Side-chain swaps in an antibody Fv against a TATA-binding factor homolog

The target was the homolog of TATA-binding transcription initiation factor from Halobacterium salinarum NRC-34001.

Target sequence: MEDPKDTITIENVVASTAIEQELDLSRVAMDLEGADYDPEQFPGLVYRLDEPSVVALLFGSGKLVITGGKHPVDAEHAVDTIDSRLEDLGLLDGYGDRAK

Starting Fv, with heavy and light chains each numbered sequentially: VH: QVQLVQSGAEVKKPGASVKVSCKASGYNFNNHGISWVRQAPGQGIEWMGWIIPFLDPTNYAQKVQGRVTMTTDRSTSTAYMDLRSLRSDDTAVYYCARNDGGGSGSNHYDFSMDVWGQGTTVTVSS VL: DVVMTQSPLSLPVTLGQPASISCRSSQSLVDSNGHTYLNWFQQRPGQSPRRLIYKASDRASGVPDRFSGSGSGTDFTLKISRVEAEDVGFYYCMQDKKLRLTFGGGTKVEIK

Here is the predicted structure of the unmutated complex.
């Protein structure tokens, strides 16, 4: 049961992880539904997730910044989801220490 | 020209708070993160955290987690660093620095520090 | 967090001679595409730091070509080919591979 304070205030939760590879953000934006990439406005790709409800900033370096979640675990789940979707779309090459 | 201008020196007592400002000019404030670092007298540089004005995500150094809040005011292109529960070992020169993100033609958002403010001396003494 | 270790802590130099500063990271700073996230900053006495080198070897704008950076993986070097009087001060390496940024302890360069 959530405390009402938890439901009306969203702390800026940063779960930063590196995917450890460069990303072609134009290609990601074309293939990943719901992603917005306009380098004239912001150099990172903006990806809004519904479950968990967060906003992800994805950079060409593979760095990933998560914000807007209710709980710290939301950021962890969001990272896993984004990684899986990028992999499913064939947007990730083989990865070193992330490989099984 | 790209410029970061910080607020003036502060003298504080232990237990107080300090809020340092960093006014940016000469570039699109939204496109670059701002890092805050500090340097105690005779010591090296210590990173405190960064904030990205676009949506205001932050990342703080472990040592100051829980005592620091970084914010921006996009209407004035100003970043703020608020450090609470001051101790004598918080005495330092505090710098803001622009992260090298979003340069022309780059698809990388780097956290290197390409432009630095002039520094703000904060002295914490009884 | 990534630990950055500089050596030497103090480097007395002779004008016109080369100088070399070492920085070692506790983790690799290179990504899978070969990009290296190592930076060098100079802080002259009484001044704010300024960036000299980023991406291990790229000189920042306005930095003289007597400064060069090299290295990969975990071992990095800043070289000054011919030391000038204005090069006195502190030098710091810093990594931005991880989102929690960390600096080396610094190296003091002084004329002997």
């Amino acid at each position: 049961m959530e405390d009402p304070k938890d439901t009306i205030t969203i702390e800026n939760v940063v779960a930063s992880t590196a995917i450890e590879q460069e990303l072609d953000l134009s290609r990601v934006a074309m293939d990943l539904e719901g992603a917005d990439y306009d380098p004239e406005q912001f150099p990172g790709l903006v990806y809004r997730l519904d479950e968990p409800s967060v906003v992800a900033l994805l950079f060409g370096s593979g760095k990933l910044v998560i914000t807007g979640g209710k709980h710290p675990v939301d950021a962890e789940h969001a990272v896993d989801t984004i990684d899986s979707r990028l992999e499913d779309l064939g947007l990730l090459d083989g990865y070193g220490d992330r490989a099984k | 020209q790209v410029q970061l201008v910080q607020s003036g020196a502060e003298v504080k007592k232990p237990g107080a708070s300090v809020k340092v400002s960093c006014k940016a000019s000469g570039y699109n404030f939204n496109n670059h993160g701002i890092s805050w670092v500090r340097q105690a007298p005779g010591q090296g540089i210590e990173w405190m955290g960064w904030i990205i004005p676009f949506l205001d995500p932050t990342n703080y150094a472990q040592k100051v987690q829980g005592r620091v809040t970084m914010t921006t005011d996009r209407s004035t292109s100003t970043a703020y660093m608020d450090l609470r529960s001051l101790r004598s070992d918080d005495t330092a020169v505090y710098y803001c620095a622009r992260n090298d993100g979003g340069g022309s033609g780059s698809n990388h958002y780097d956290f290197s520090m390409d432009v630095w403010g002039q520094g703000t001396t904060v002295t914490v003494s009884s | 967090d990534v630990v950055m270790t500089q050596s030497p802590l103090s480097l007395p130099v002779t004008l016109g001679q080369p100088a070399s500063i070492s920085c070692r990271s506790s983790q690799s700073l290179v990504d899978s595409n070969g990009h290296t996230y190592l930076n060098w900053f100079q802080q002259r006495p009484g001044q704010s730091p300024r960036r000299l080198i980023y991406k291990a070897s790229d000189r920042a704008s306005g930095v003289p070509d007597r400064f060069s950076g090299s290295g990969s993986g975990t071992d990095f070097t800043l070289k000054i080919s011919r030391v000038e009087a204005e090069d006195v001060g502190f030098y710091y390496c810093m990594q931005d591979k991880k989102l929690r940024l960390t600096f080396g302890g610094g190296t003091k360069v002084e004329i002997k």

All structures and effects on binding described here were computed by structure prediction, and none was measured in a laboratory.

The first variant carried light D96Q, in CDR-L3, and its predicted affinity came out behind that of the starting design, which served as the reference. Light Asp96 had formed a backbone hydrogen bond with target Lys63, whereas the glutamine variant could not be placed reliably on the target. Glutamine offers the same backbone groups, so the shorter, charged aspartate may have mattered for the shape of the loop or for attraction to the lysine.

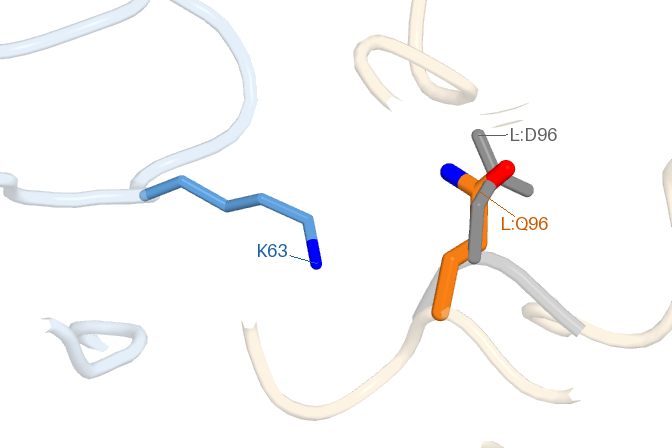
Light D96Q is shown beside target Lys63, with the old side chain in gray, the new one in orange and the target residue in blue. Each close-up shows one of several predicted models, with close polar atoms joined by dashes; some don't hold up in repeat predictions, and the text doesn't count them.

With heavy F54L, in CDR-H2, the modelled affinity was lower than that of the reference. Heavy Phe54 had rested against target Phe42, Val46 and Leu57, a hydrophobic patch where a loop meets the strands. The leucine variant gave no dependable binding geometry. Leucine is also nonpolar, which suggested that the patch needed the reach or flat face of the ring.

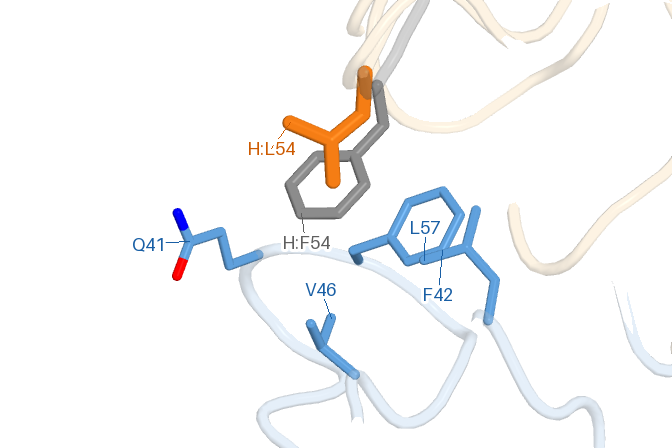
Heavy F54L is overlaid on the earlier pose, with target Gln41, Phe42, Val46 and Leu57.

With heavy I52W in place in CDR-H2, the Fv was predicted to bind worse. Heavy Ile52 had lain against target Phe42, and after the swap the arrangement of the complex became uncertain. An indole can stack with phenylalanine, but it was probably too bulky for a site shared with heavy Phe54.

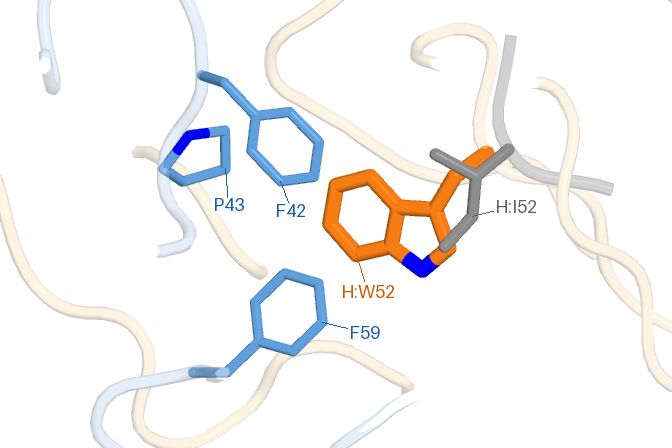
Heavy I52W is shown with target Phe42, Pro43 and Phe59.

When heavy F54W was applied, computed binding went down. No trustworthy contacts emerged to replace those of phenylalanine with target Phe42, Val46 and Leu57. Since both a smaller aliphatic residue and a larger aromatic one had fallen short, the patch appeared to select for size and shape.

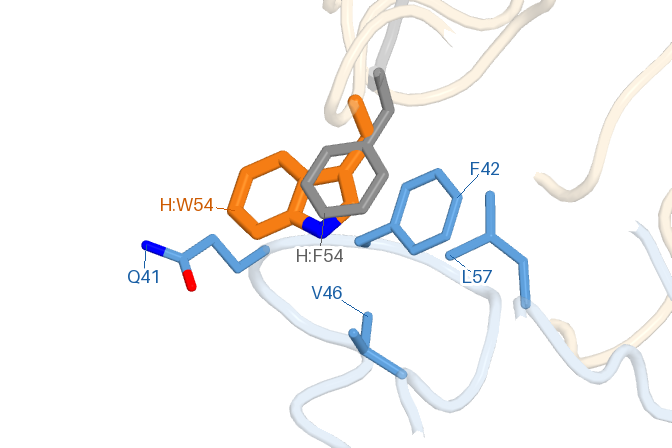
Heavy F54W is shown with target Gln41, Phe42, Val46 and Leu57.

Predicted binding by the heavy F54I variant trailed that of the reference. With the phenyl ring gone from the hydrophobic patch, the position of the Fv was again unresolved. Isoleucine branches closer to the backbone than leucine, but presumably neither could cover the surface that phenylalanine had.

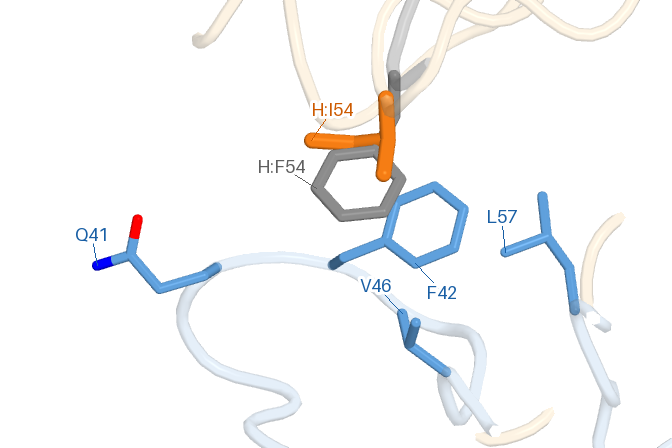
Heavy F54I is shown with target Gln41, Phe42, Val46 and Leu57.

The expected affinity of the heavy L55F variant, set against the reference, came out behind. Heavy Leu55, in CDR-H2, had only grazed target Val55 and Leu57. A larger hydrophobic group can fill such a gap, yet this variant yielded no convincing complex. Slight contact may not have meant room for a rigid ring.

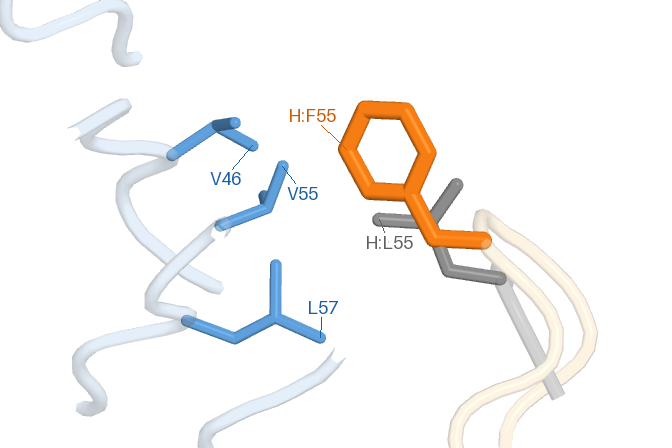
Heavy L55F is shown with target Val46, Val55 and Leu57.

The light D96G variant's computed affinity was lower than that of the reference. Its placement was too uncertain to tell whether the backbone hydrogen bond with target Lys63 survived. Glycine and glutamine differ greatly in size but both lack a carboxylate, so that group plausibly supported the loop or its approach to the lysine.

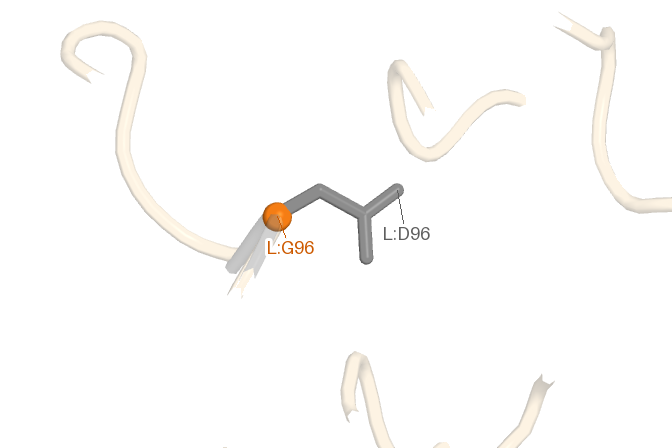
Light D96G is overlaid on the earlier pose, with no target residue near enough to be drawn.

With heavy W50T in CDR-H2, the Fv was expected to bind worse. Heavy Trp50 had covered target Val65, on a strand, and the threonine variant found no well-defined fit. A small polar side chain probably could not reach that valine or support the neighbouring loops as the indole had.

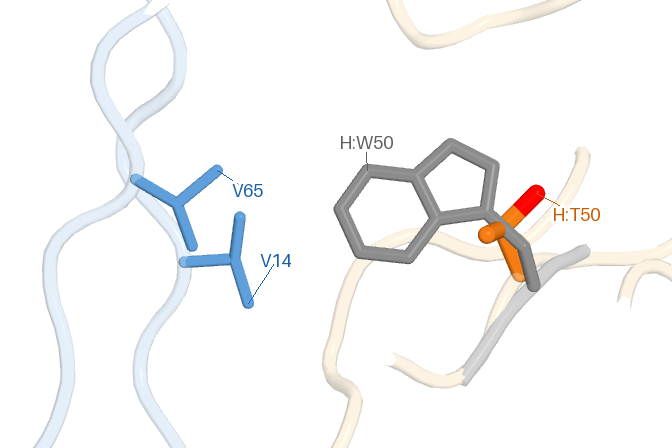
Heavy W50T is overlaid on the earlier pose, with target Val14 and Val65.

When heavy T58I was applied in CDR-H2, predicted binding stayed about flat, and the swap was not kept. Threonine had brushed target Asn12 and Val14, and isoleucine made similarly faint contact with target Glu11 and Asn12. The position seemed to lie at the rim, where either uncharged, branched side chain served.

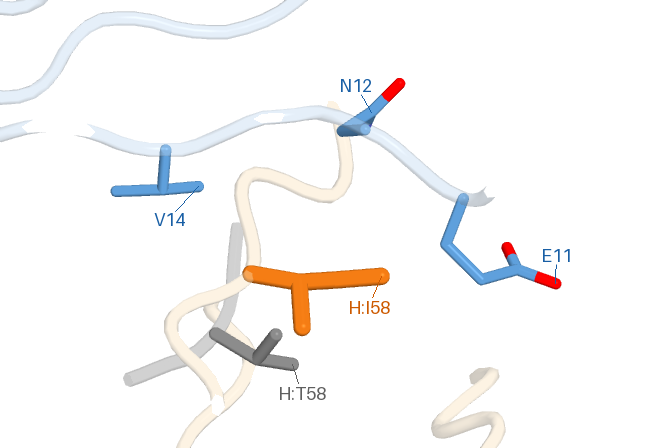
Heavy T58I is shown with target Glu11, Asn12 and Val14.

Modelled binding by the heavy P57K variant trailed that of the reference, which remained the starting design. Heavy Pro57, in CDR-H2, had sat against the target's strand residues Val65 and Thr67, and with lysine no reliable pose emerged. Proline restrains the backbone and offers a compact nonpolar surface, both of which a long, charged side chain probably forfeited.

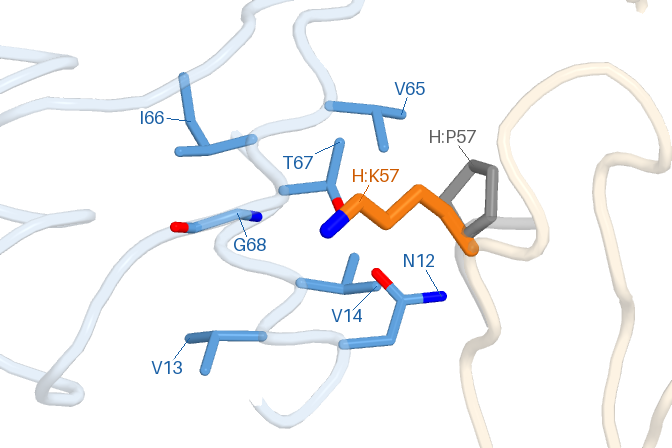
Heavy P57K is overlaid on the earlier pose, with target residues including Asn12, Val14, Val65 and Thr67.

The predicted affinity of the heavy Y109D variant, altered in CDR-H3, came out far ahead, and it became the reference. Heavy Tyr109 had leaned on target Phe42, Pro43 and Phe59, whereas aspartate made no persistent contact. The Fv shifted on the target: light Asn33 gained a hydrogen bond to the backbone of target Glu22, while the main chains of heavy Asn107 and target Gly60 lost theirs. These contacts alone did not explain so large a gain. One possibility was that the bulky tyrosine had kept the rest of the Fv from seating well.

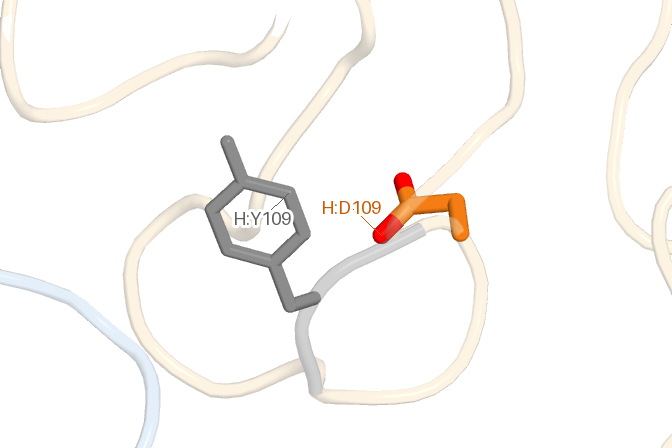
Heavy Y109D is shown with the earlier binder overlaid on the new pose and no target residue near enough to be drawn.

With heavy T58D added, the computed affinity was far lower than that of the new reference, and the swap was dropped. Threonine had only skimmed target Asn12 and Val14, yet the aspartate variant lacked a credible pose. Since isoleucine had been tolerated, albeit in the earlier background, the likely costs were a negative charge near target Glu11 or the loss of branching next to the backbone.

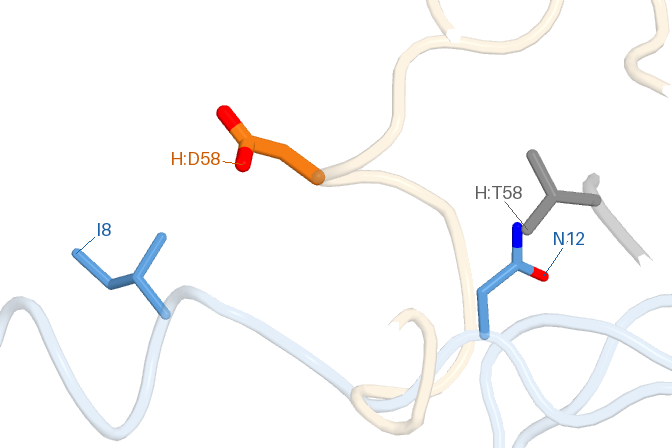
Heavy T58D is overlaid on the earlier pose, with target Ile8 and Asn12.

With heavy N31Y in CDR-H1, the Fv was predicted to bind better, and the swap joined heavy Y109D in the reference. Asparagine had touched target Pro43. Tyrosine kept that contact, spread across target Pro39, Gln41 and Phe42, and hydrogen-bonded to the backbone of Pro39. This target loop seemed to suit both parts of the side chain, offering proline and phenylalanine surfaces to the ring and an accessible backbone to the hydroxyl. Elsewhere, light Ser32 gained a main-chain hydrogen bond with the backbone of target Glu20.

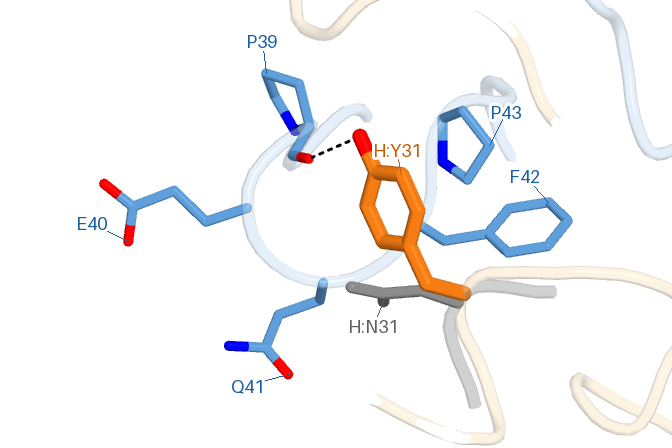
Heavy N31Y is shown with target Pro39, Glu40, Gln41, Phe42 and Pro43.

When heavy P57Q was applied, modelled binding went down, so proline stayed. Proline had contacted target Val65 and Thr67, while glutamine engaged only Thr67, adding a hydrogen bond to it. The Fv also moved. Heavy Trp50 slid from target Val65 to Val14, heavy Phe54 gave up target Val46 and Leu57 and met Gln41, and heavy Leu55 took up target Val46. The new bond apparently did not repay the disturbed hydrophobic packing. As with lysine, the result suggested that proline held CDR-H2 in register with the strands.

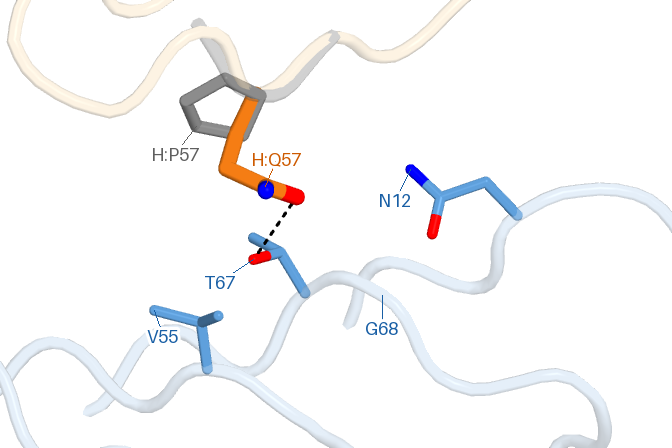
Heavy P57Q is shown with the earlier binder overlaid on the new pose, beside target Asn12, Val55, Thr67 and Gly68.

Predicted binding by the light S32I variant, altered in CDR-L1, surpassed that of the reference, and the swap was kept. Serine had hydrogen-bonded to the backbone of target Glu20 through both its side chain and its main chain. Isoleucine gave up those bonds and settled against target Gln21. Hydrogen bonds on an exposed loop compete with water, so covering the glutamine's methylene groups may have been worth more.

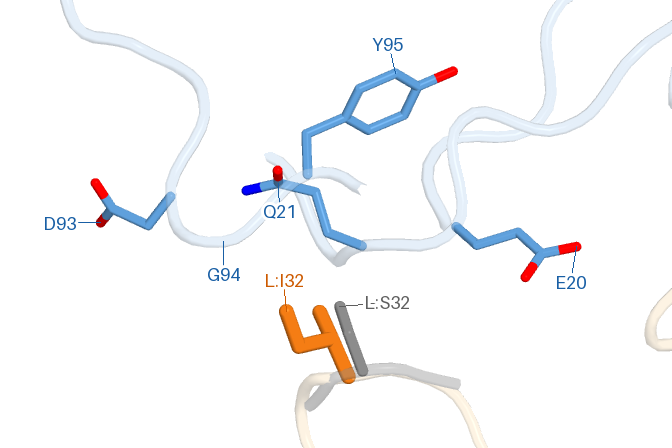
Light S32I is shown with target Glu20, Gln21, Asp93, Gly94 and Tyr95.

The best design overall combined heavy Y109D, heavy N31Y and light S32I. It was predicted to bind far better than the starting Fv, and its interface was modelled with confidence.

Final sequence: VH: QVQLVQSGAEVKKPGASVKVSCKASGYNFNYHGISWVRQAPGQGIEWMGWIIPFLDPTNYAQKVQGRVTMTTDRSTSTAYMDLRSLRSDDTAVYYCARNDGGGSGSNHDDFSMDVWGQGTTVTVSS VL: DVVMTQSPLSLPVTLGQPASISCRSSQSLVDINGHTYLNWFQQRPGQSPRRLIYKASDRASGVPDRFSGSGSGTDFTLKISRVEAEDVGFYYCMQDKKLRLTFGGGTKVEIK

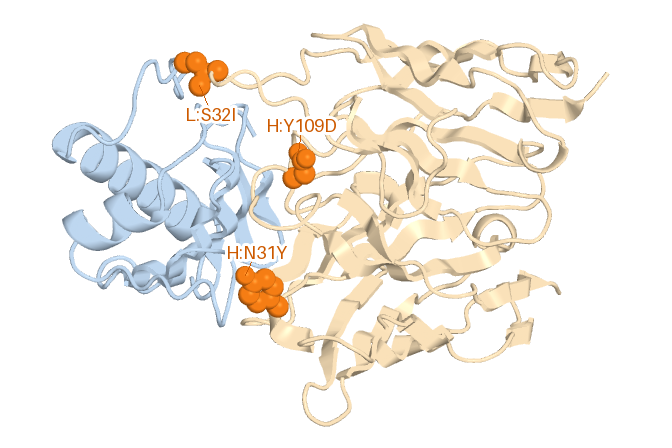
The whole final complex is shown with the target in pale blue, the binder in pale orange and the side chains that differ from the start as orange spheres.

The predictions favored a binder that met the target's hydrophobic surface with a closely fitted CDR-H2: heavy Trp50 and Pro57 on target Val65, a compact heavy Ile52 on target Phe42, and the phenyl ring of heavy Phe54 on target Phe42, Val46 and Leu57. Around this core they favored tyrosine at heavy 31, along the target loop from Pro39 to Pro43, and isoleucine at light 32, against target Gln21. The largest predicted gain came from a small aspartate in place of tyrosine at heavy 109, and in the final model it was heavy Asp110 that lay against target Phe59.

On the polar side, the predictions preferred aspartate at light 96, by target Lys63, which heavy Phe111 and light Leu99 also flanked. Light Lys97 and Lys98 formed salt bridges with target Glu20, while heavy His108 and light Asn33 and His35 hydrogen-bonded with target Glu22, although of all these positions only light 96 was varied. The predictions argued against resizing the hydrophobic residues at heavy 50, 52, 54 and 55, replacing heavy Pro57 with a long polar residue, and placing aspartate at heavy 58.